Substitutions in an antibody Fv against the saposin B-type domain of human proactivator polypeptide-like 1

The target is the saposin B-type domain of human proactivator polypeptide-like 1: QGSFCNGCKRLLTVSSHNLESKSTKRDILVAFKGGCSILPLPYMIQCKHFVTQYEPVLIESLKDMMDPVAVCKKVGACHGPR

The starting Fv, numbered sequentially along each chain, is: VH: QVQLQESGPGLVKPSETLSLTCTVSGFSVSDANLHWVRQAPGKGLEWLGVINFFRRTRYNTPFTSRLTISVDTSKNQFSLKLSSVTAADTAVYYCARFYDNALDHWGQGTLVTVSS VL: EIVLTQSPDFQSVTPKEKVTITCRASQSVGNALHWYQQKPDQSPKLLIKHASELASGIPSRFSGSGSGTDFTLTINSLEAEDAATYYCQQDKGGRYTFGQGTKLEIK

In silico complex, binder last:
């Protein structure tokens, strides 16, 4: 497990407040990018690029009601034991 | 470790609202999706609904008009309210955590009886 | 709505025998199919996730297989403590259903 796994899970957890009232793809992505803004500058930029890069997977995962660790495995940030 | 514990009244009168709370320890309610499942006496498991990590809910179709699931992050709790209950709502109610694609931890269950 | 149908509803079995329980989905669920054990007067316990992945702490005599619509739970060499009701559950599309359950008893 790389350090990005914990970063991915933390992003989803921190973004929970910003996601609470959002219903459109655009508003949801803005909420995720807003969640990135609590990170120090090098990581904030990387986080926003990550959200942009994985937009279709992130939106699909939310539609499927996936939990944070499952989402992070789906995007490749986390790897679980077999 | 991860624990979930249901609490609430064991007896509810018909037409009133059934209200239960699940107190969680060993993880934050913000890190997982949180479910309610019930089991009528002698019957199988029936999924009621979920509140996900960002506070969106999804309810089993028969319950859409009567069921509310909510979370209280400050108390690390989530709750169920089921309105307009009848005897058909008598069941053991379980809270459960959905984590890494499965319901991996369950509460011990609490029996709720709907009776006059 | 995806309906899960288990077979059999009930089975009385001898210790040490192999037991097979099936779960059929009305639509494909890919591998989003999970198995739970519920012993009398206890809450359900996760046995298998994603059709075939054994949950932590579950004895290796339990195994699962299948994908799509047809799934199987196998207990190799049944033990007395395995007397329980077994449920399959699917979560495709973020909507959840359980099979009706299969009750195993020891002869």
């Amino acid at each position: 497990q790389g350090s990005f796994c914990n970063g991915c899970k933390r992003l989803l957890t921190v973004s929970s407040h910003n996601l609470e009232s959002k219903s459109t793809k655009r508003d949801i992505l803005v909420a995720f990018k807003g969640g990135c803004s609590i990170l120090p500058l090098p990581y904030m930029i990387q986080c926003k690029h990550f959200v942009t890069q994985y937009e279709p997977v992130l939106i699909e995962s939310l539609k499927d009601m996936m939990d944070p660790v499952a989402v992070c495995k789906k995007v490749g940030a986390c790897h679980g034991p077999r | 470790q991860v624990q979930l514990q249901e609490s609430g009244p064991g007896l509810v009168k018909p037409s009133e609202t059934l209200s239960l709370t699940c107190t969680v320890s060993g993880f934050s309610v913000s890190d997982a999706n949180l479910h309610w499942v019930r089991q009528a006496p002698g019957k199988g498991l029936e999924w009621l609904g979920v509140i996900n990590f960002f506070r969106r809910t999804r309810y089993n179709t028969p319950f859409t008009s009567r069921l509310t699931i909510s979370v209280d992050t400050s108390k690390n709790q989530f709750s169920l309210k089921l309105s307009s209950v009848t005897a058909a709502d008598t069941a053991v109610y379980y809270c459960a955590r959905f984590y890494d694609n499965a319901l991996d931890h369950w509460g011990q269950g609490t029996l709720v009886t709907v009776s006059s | 709505e995806i309906v899960l149908t288990q077979s059999p509803d009930f089975q009385s079995v001898t210790p040490k025998e192999k037991v097979t329980i099936t779960c059929r989905a009305s639509q494909s669920v890919g591998n989003a199919l999970h198995w739970y054990q519920q012993k009398p007067d206890q809450s359900p316990k996760l046995l298998i996730k994603h059709a075939s992945e054994l949950a932590s702490g579950i004895p290796s005599r339990f195994s699962g297989s299948g994908s799509g619509t047809d799934f199987t739970l196998t207990i190799n060499s049944l033990e007395a403590e395995d007397a329980a009701t077994y449920y399959c559950q699917q979560d495709k599309g973020g909507r959840y259903t359980f099979g009706q359950g299969t009750k195993l008893e020891i002869k």

Nothing here is measured in a laboratory, and all structures and outcomes come from a prediction model.

1. The first design carries heavy-chain D31S, which trades a CDR-H1 carboxylate for a small hydroxyl. The starting Fv, which serves as the working design, has no reliable placement on the target, so its contacts are unknown. The variant is a poorer predicted binder and is dropped. Its own placement is too uncertain to explain why.

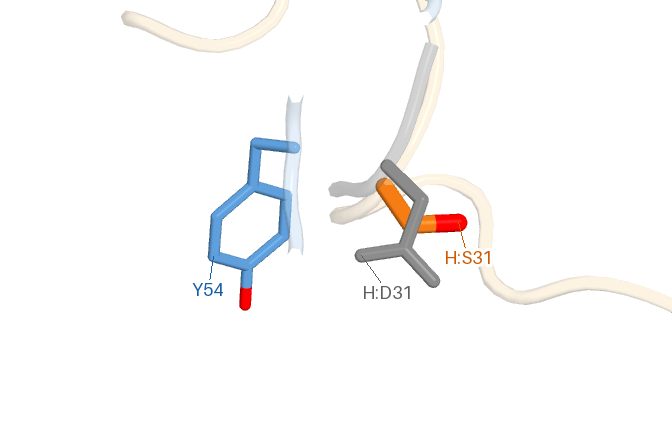
Heavy-chain D31S near target Y54, with the old binder overlaid on the new pose, the old side chain gray, the new one orange and target residues blue. Here and below, any dashes link polar atoms that lie close in one sampled model; the text follows the consensus of the predictions, so the two can differ.

2. Heavy-chain N33K replaces a neutral CDR-H1 amide with a long, positively charged side chain. Predicted affinity falls. No dependable binding mode emerges that could tie the loss to either charge or size.

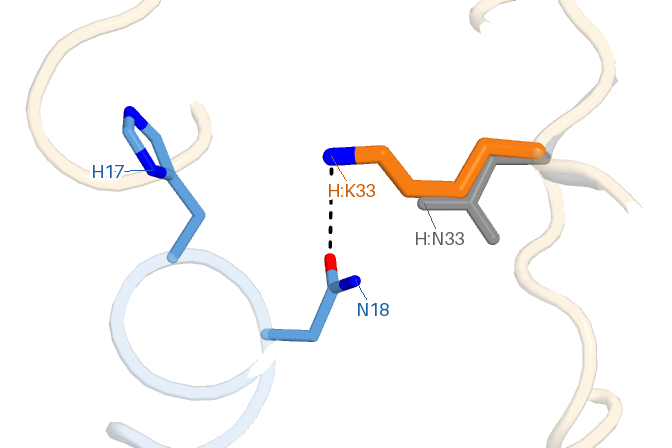
Heavy-chain N33K near target H17 and N18, with the old binder overlaid on the new pose.

3. In CDR-H2, heavy-chain N52M exchanges a polar amide for a flexible, hydrophobic side chain. This design is probably a poorer predicted binder, although the result is not certain. Its contacts are unresolved, and the asparagine stays.

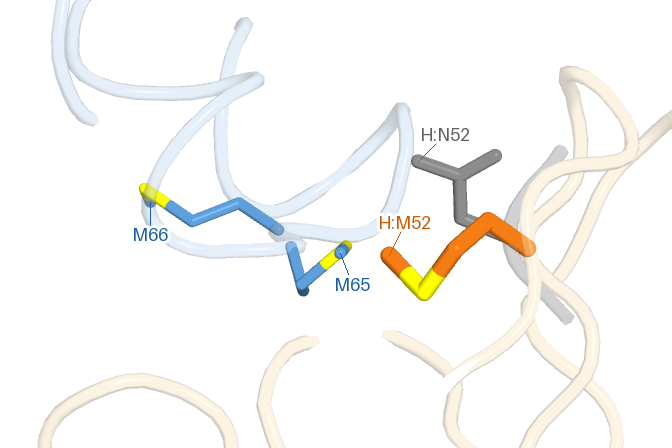
Heavy-chain N52M beside target M65 and M66.

4. Heavy-chain V50L and R56V lengthen one aliphatic side chain in CDR-H2 and remove a positive charge from the same loop. Predicted affinity is essentially unchanged. The Fv still lacks a settled orientation, and neither substitution is kept.

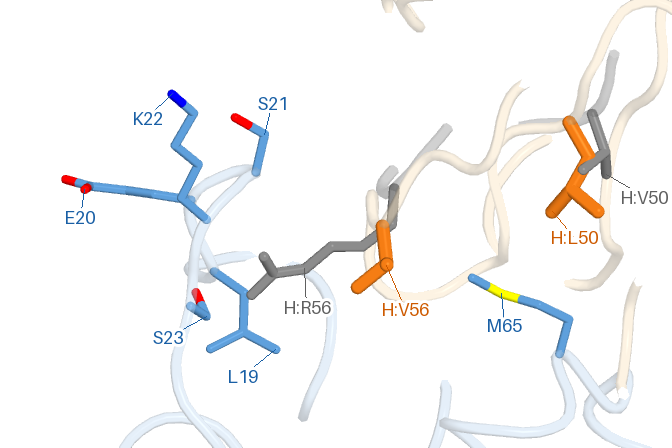
Heavy-chain V50L and R56V with target L19 to S23 and M65.

5. Heavy-chain N33G removes a CDR-H1 side chain, while heavy-chain R58K keeps a CDR-H2 charge but gives up the guanidinium group. The pair is predicted to bind worse. With no trustworthy complex, this design alone cannot show which substitution is responsible.

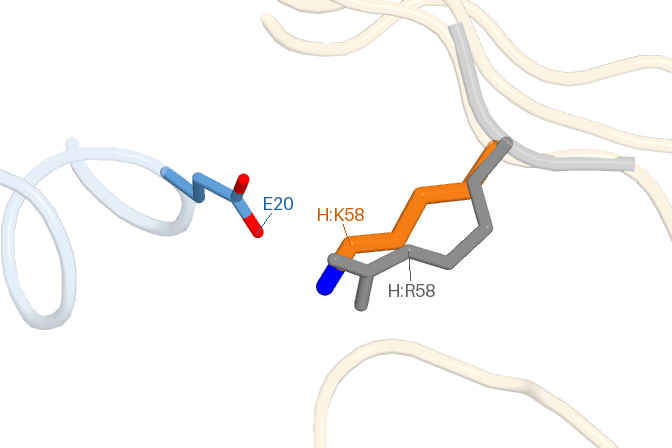
Heavy-chain R58K near target E20, with the old binder overlaid on the new pose.

6. Heavy-chain R58W puts a large, uncharged aromatic ring in place of the same arginine. By the model, the variant is about as likely to bind as the working design. Its position on the target stays uncertain, and the arginine is retained.

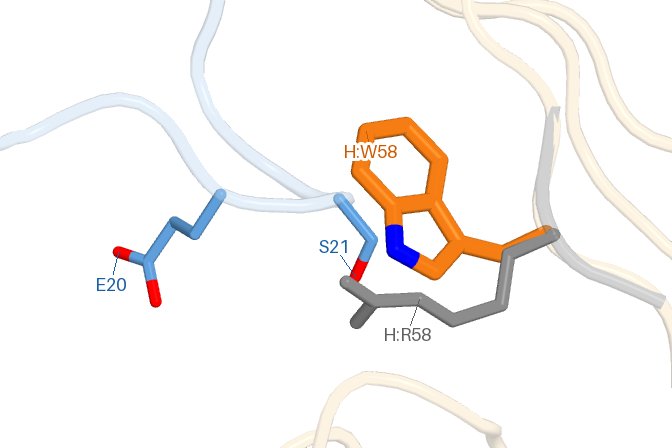
Heavy-chain R58W near target E20 and S21, with the old binder overlaid on the new pose.

7. Heavy-chain R56Q removes a CDR-H2 charge while preserving the ability to form hydrogen bonds. Predicted affinity holds level, and the substitution is not adopted. As in design 4, this arginine appears dispensable while the Fv has no defined binding mode.

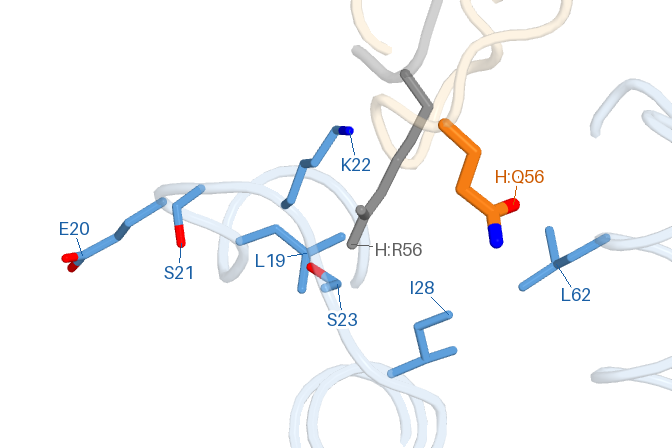
Heavy-chain R56Q with target L19 to S23, I28 and L62.

8. Heavy-chain R58M and Y99H combine a hydrophobic replacement in CDR-H2 with a smaller, more polar ring in CDR-H3. The model rates this design less likely to bind. Its contacts cannot be assigned, and the effects of the two substitutions cannot be separated.

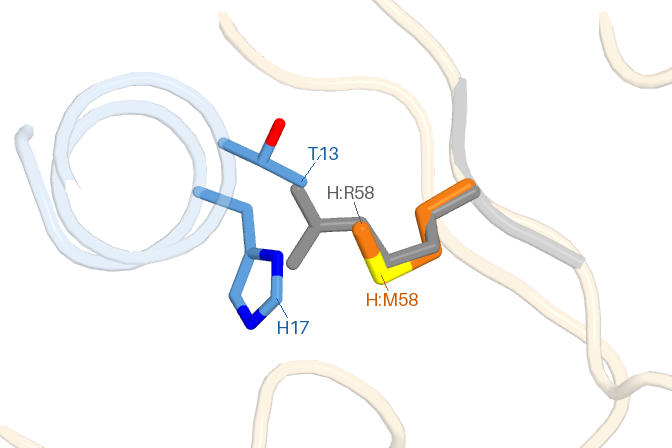
Heavy-chain R58M near target T13 and H17, with the old binder overlaid on the new pose.

9. Heavy-chain N33G is now made alone, again in the starting Fv. It is predicted to bind worse and is discarded. No reliable structure accounts for this, but the glycine could be enough to explain the loss in design 5.

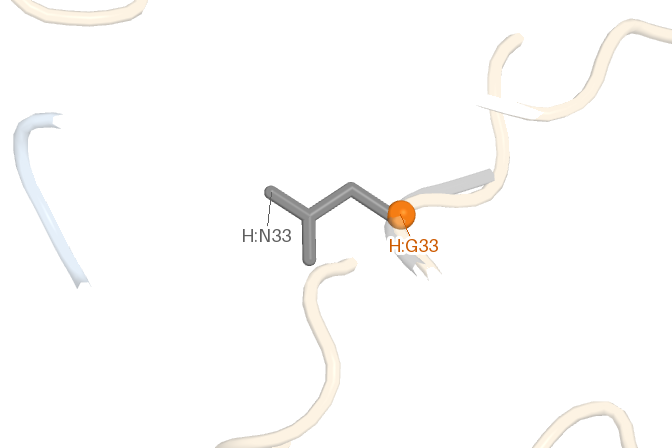
Heavy-chain N33G, with the old binder overlaid on the new pose and no target residue near enough to draw.

10. Heavy-chain F98L replaces a CDR-H3 aromatic ring, whose contacts are unknown, with a smaller, branched side chain. Predicted affinity rises sharply, and this becomes the working design. The Fv now takes up a defined position, with heavy-chain L98 resting against target D67. Leucine offers nothing to complement that residue's charge, so the likely benefit is shape: less bulk may let CDR-H3 settle against this target loop.

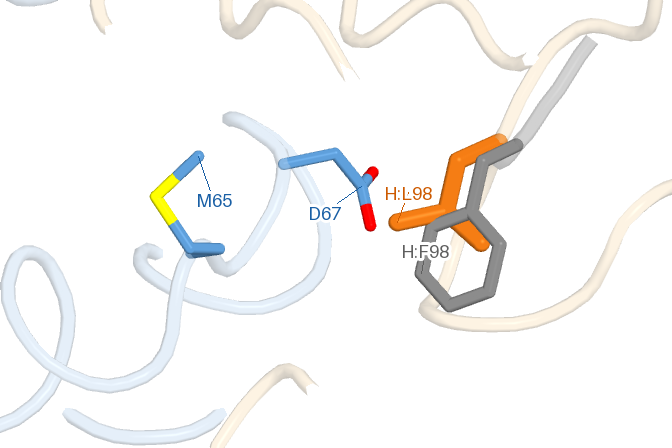
Heavy-chain F98L beside target M65 and D67.

11. Heavy-chain N33G is paired with light-chain D91N, which neutralizes a charge in CDR-L3. In the working design, heavy-chain N33 hydrogen-bonds to the backbone of target M65 and M66 and lies against target D67, while light-chain D91 makes no consistent target contact. The result is a better predicted binder, and both substitutions are carried forward. The glycine only grazes target D67, light-chain N91 also lacks a steady target partner, and heavy-chain D31 loses its contact with target T13. These contacts do not explain the gain.

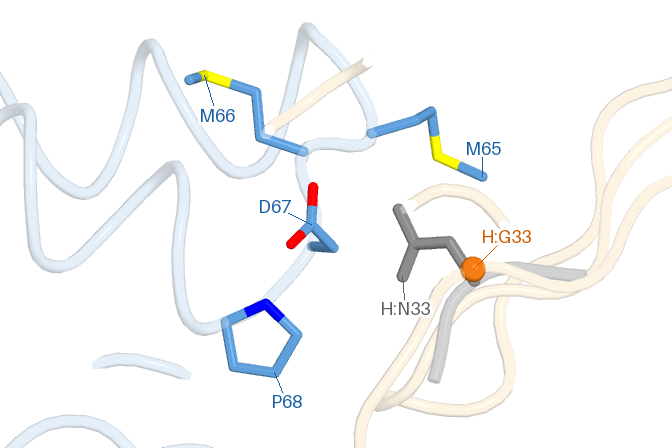
Heavy-chain N33G with target M65, M66, D67 and P68.

12. Heavy-chain G33N restores the asparagine where glycine skims target D67, leaving light-chain N91 in place. Predicted affinity scarcely moves, so the working design keeps glycine. The asparagine hydrogen-bonds to the target M65 backbone and meets target D67, heavy-chain D31 regains target T13, and several CDR-H2 contacts shift, all with no net benefit. Because this variant differs from design 10 only by light-chain D91N, that substitution probably supplies the gain in design 11. It may act indirectly, by removing an unfavorable charge near the binding loops.

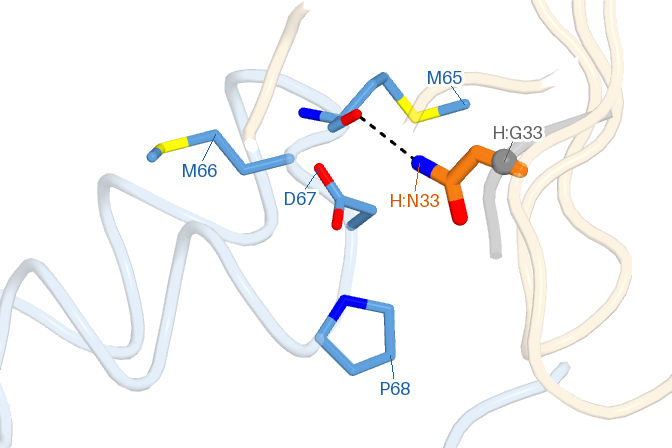
Heavy-chain G33N with target M65, M66, D67 and P68.

13. Heavy-chain L98F returns the ring to a position where leucine now lightly touches target M65 and D67. The design is predicted to bind far worse, and leucine stays. The phenylalanine brushes target M65, M66 and D67. Elsewhere, heavy-chain F54 moves from target I28 to L19, and heavy-chain F53 and N101 pick up target L62 and A70, respectively. These contacts do not account for so large a loss, but the result mirrors design 10 and suggests that the ring interferes with how CDR-H3 sits.

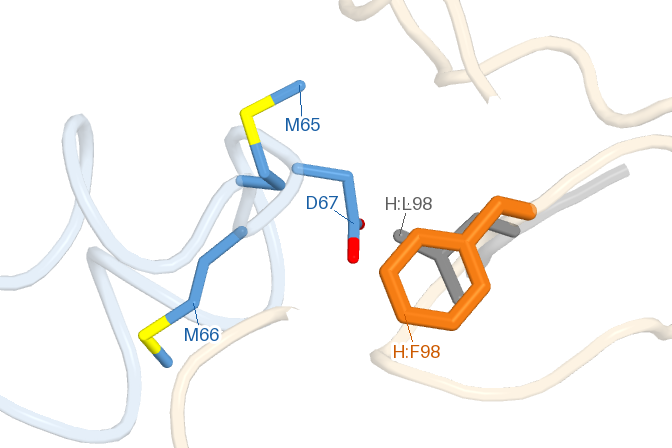
Heavy-chain L98F beside target M65, M66 and D67.

14. Heavy-chain F54I substitutes a branched aliphatic side chain for a CDR-H2 ring that lies against target I28 and L62. Predicted affinity rises slightly, making this the working design. The isoleucine keeps target L62 and contacts L19 in place of I28. Heavy-chain F53 gains target L62 and heavy-chain N101 gains target A70, while heavy-chain R56 loses target M65. A more compact hydrophobic residue may fit these target leucines a little better.

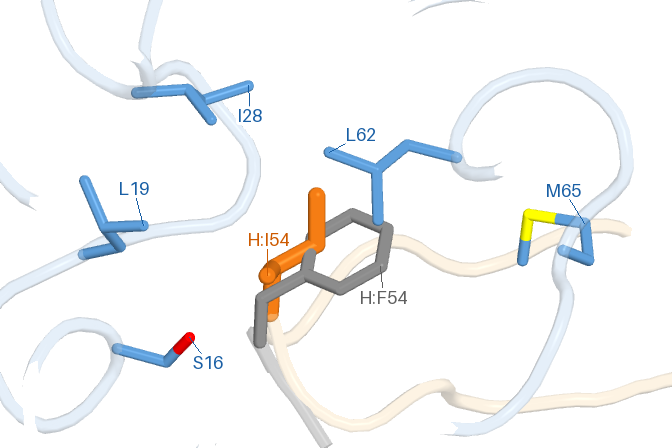
Heavy-chain F54I among target S16, L19, I28, L62 and M65.

15. Heavy-chain R56E reverses the charge of a residue that contacts target S21 and hydrogen-bonds to the target S23 backbone. With it, light-chain G94P stiffens CDR-L3 where it grazes target D64 and M65. By the model, the design is less likely to bind, and neither substitution is kept. The glutamate forms a salt bridge with target K25 and meets M65, and the proline sits against target D64 and M65. Among other shifts, heavy-chain R58 loses its hydrogen bond to the target K63 backbone, heavy-chain F53 leaves target S16, and heavy-chain D100 leaves target V69. The rearrangement may cost more than the new contacts return, although neither substitution can be singled out.

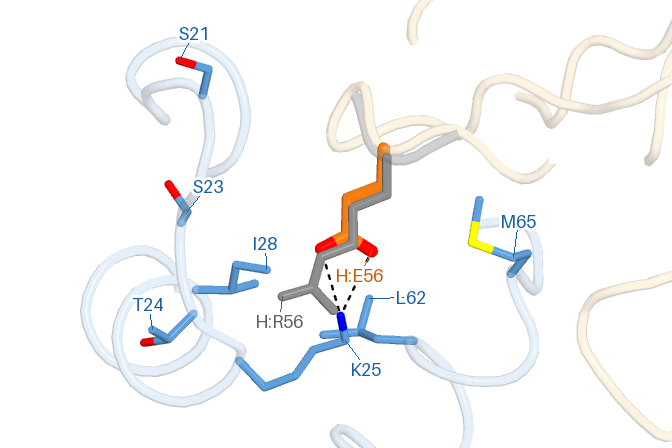
Heavy-chain R56E with target S21, S23, T24, K25, I28, L62 and M65.

16. Heavy-chain D31S and R55G remove two charged side chains. The aspartate rests on target T13, and the arginine makes glancing contact with target H17, L19, E20 and S21. Predicted affinity falls, so the working design stands. The serine only brushes target T13 and P68, and the glycine just reaches target S21. Heavy-chain L98 sits more firmly against target D67, but heavy-chain F53 and N101 lose target S16 and A70, respectively. Looser packing on the target helices is a plausible cause, and either substitution could contribute.

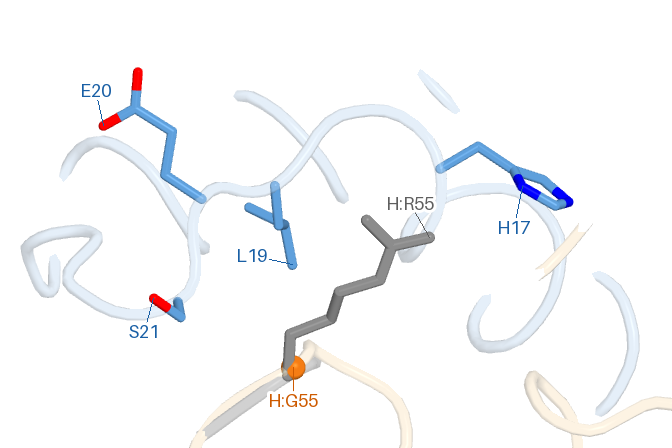
Heavy-chain R55G near target H17, L19, E20 and S21.

17. Heavy-chain F53I replaces a CDR-H2 ring that contacts target L12, S16, L62, D67 and P68. This design is a poorer predicted binder and is set aside. The isoleucine retains target L12, L62 and P68 but not S16 or D67. Heavy-chain N52 adds a hydrogen bond to the target L62 backbone, and heavy-chain R55 settles on target E20 and S21, without making up the difference. Isoleucine appears to suit the hydrophobic patch but to be too small to span it.

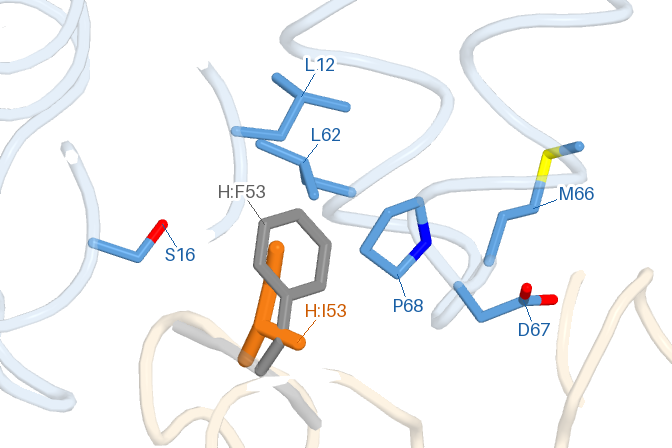
Heavy-chain F53I among target L12, S16, L62, M66, D67 and P68.

18. Heavy-chain F53N puts a small polar amide in place of the same ring, which bridges target L12 and S16 to L62, D67 and P68. Predicted affinity falls steeply, and phenylalanine is retained. The asparagine hydrogen-bonds to the target L12 backbone and keeps its packing only with P68. Heavy-chain I54 slips from target L19 and L62 to S15, and heavy-chain R56 moves its hydrogen bond from the target S23 backbone to that of L19. A polar residue probably leaves the hydrophobic patch poorly covered and lets the loop drift.

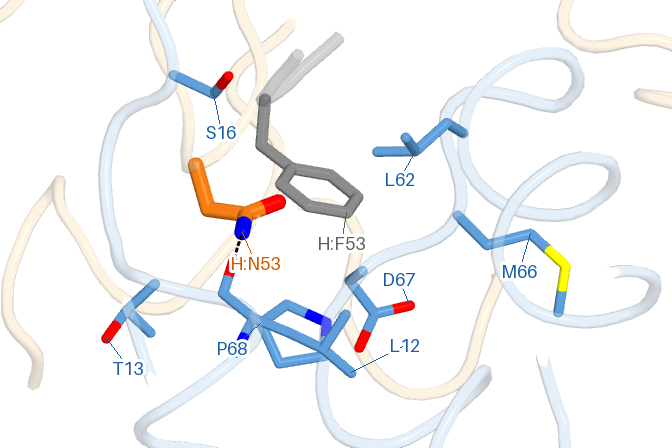
Heavy-chain F53N among target L12, T13, S16, L62, M66, D67 and P68.

The best design overall is design 14, which carries heavy-chain N33G, F54I and F98L and light-chain D91N. It is a far better predicted binder than the starting Fv, and its interface is modelled with confidence. Its sequence is: VH: QVQLQESGPGLVKPSETLSLTCTVSGFSVSDAGLHWVRQAPGKGLEWLGVINFIRRTRYNTPFTSRLTISVDTSKNQFSLKLSSVTAADTAVYYCARLYDNALDHWGQGTLVTVSS VL: EIVLTQSPDFQSVTPKEKVTITCRASQSVGNALHWYQQKPDQSPKLLIKHASELASGIPSRFSGSGSGTDFTLTINSLEAEDAATYYCQQNKGGRYTFGQGTKLEIK

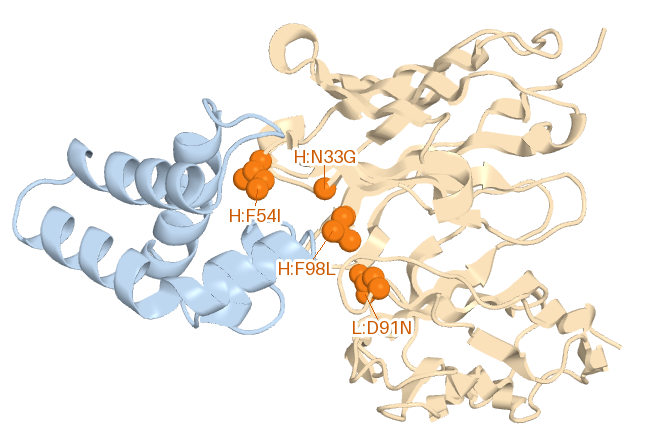
The final complex, with the target pale blue, the binder pale orange and side chains that differ from the start shown as orange spheres.

The predictions favor a binder whose CDR-H2 covers the target's hydrophobic surface. Heavy-chain position 53 does best with an aromatic ring over target L12, L62 and P68, and position 54 does slightly better with isoleucine, against target L19 and L62, than with phenylalanine. In the final model, heavy-chain V50, N52 and R58 surround target M65, and heavy-chain R56 and R58 hydrogen-bond to the target backbone at S23 and K63. Heavy-chain D31 rests on target T13.

In CDR-H3, the strongest predicted preference is for leucine over phenylalanine at heavy-chain position 98, despite little direct contact. Heavy-chain D100 and N101 hydrogen-bond through their backbones to target D67, heavy-chain D100 forms a salt bridge with target K73, and heavy-chain Y99 lies on target V69, although none of these is tested alone. A neutral amide appears preferable to an acid at light-chain position 91, and with that amide and heavy-chain L98 present, heavy-chain position 33 accepts glycine or asparagine.

The predictions disfavor phenylalanine at heavy-chain position 98 and a smaller or, especially, polar residue at heavy-chain position 53. They also disfavor pairing heavy-chain D31S with R55G, or heavy-chain R56E with light-chain G94P. A new hydrogen bond or salt bridge brings no predicted gain in these designs when the surrounding packing is lost.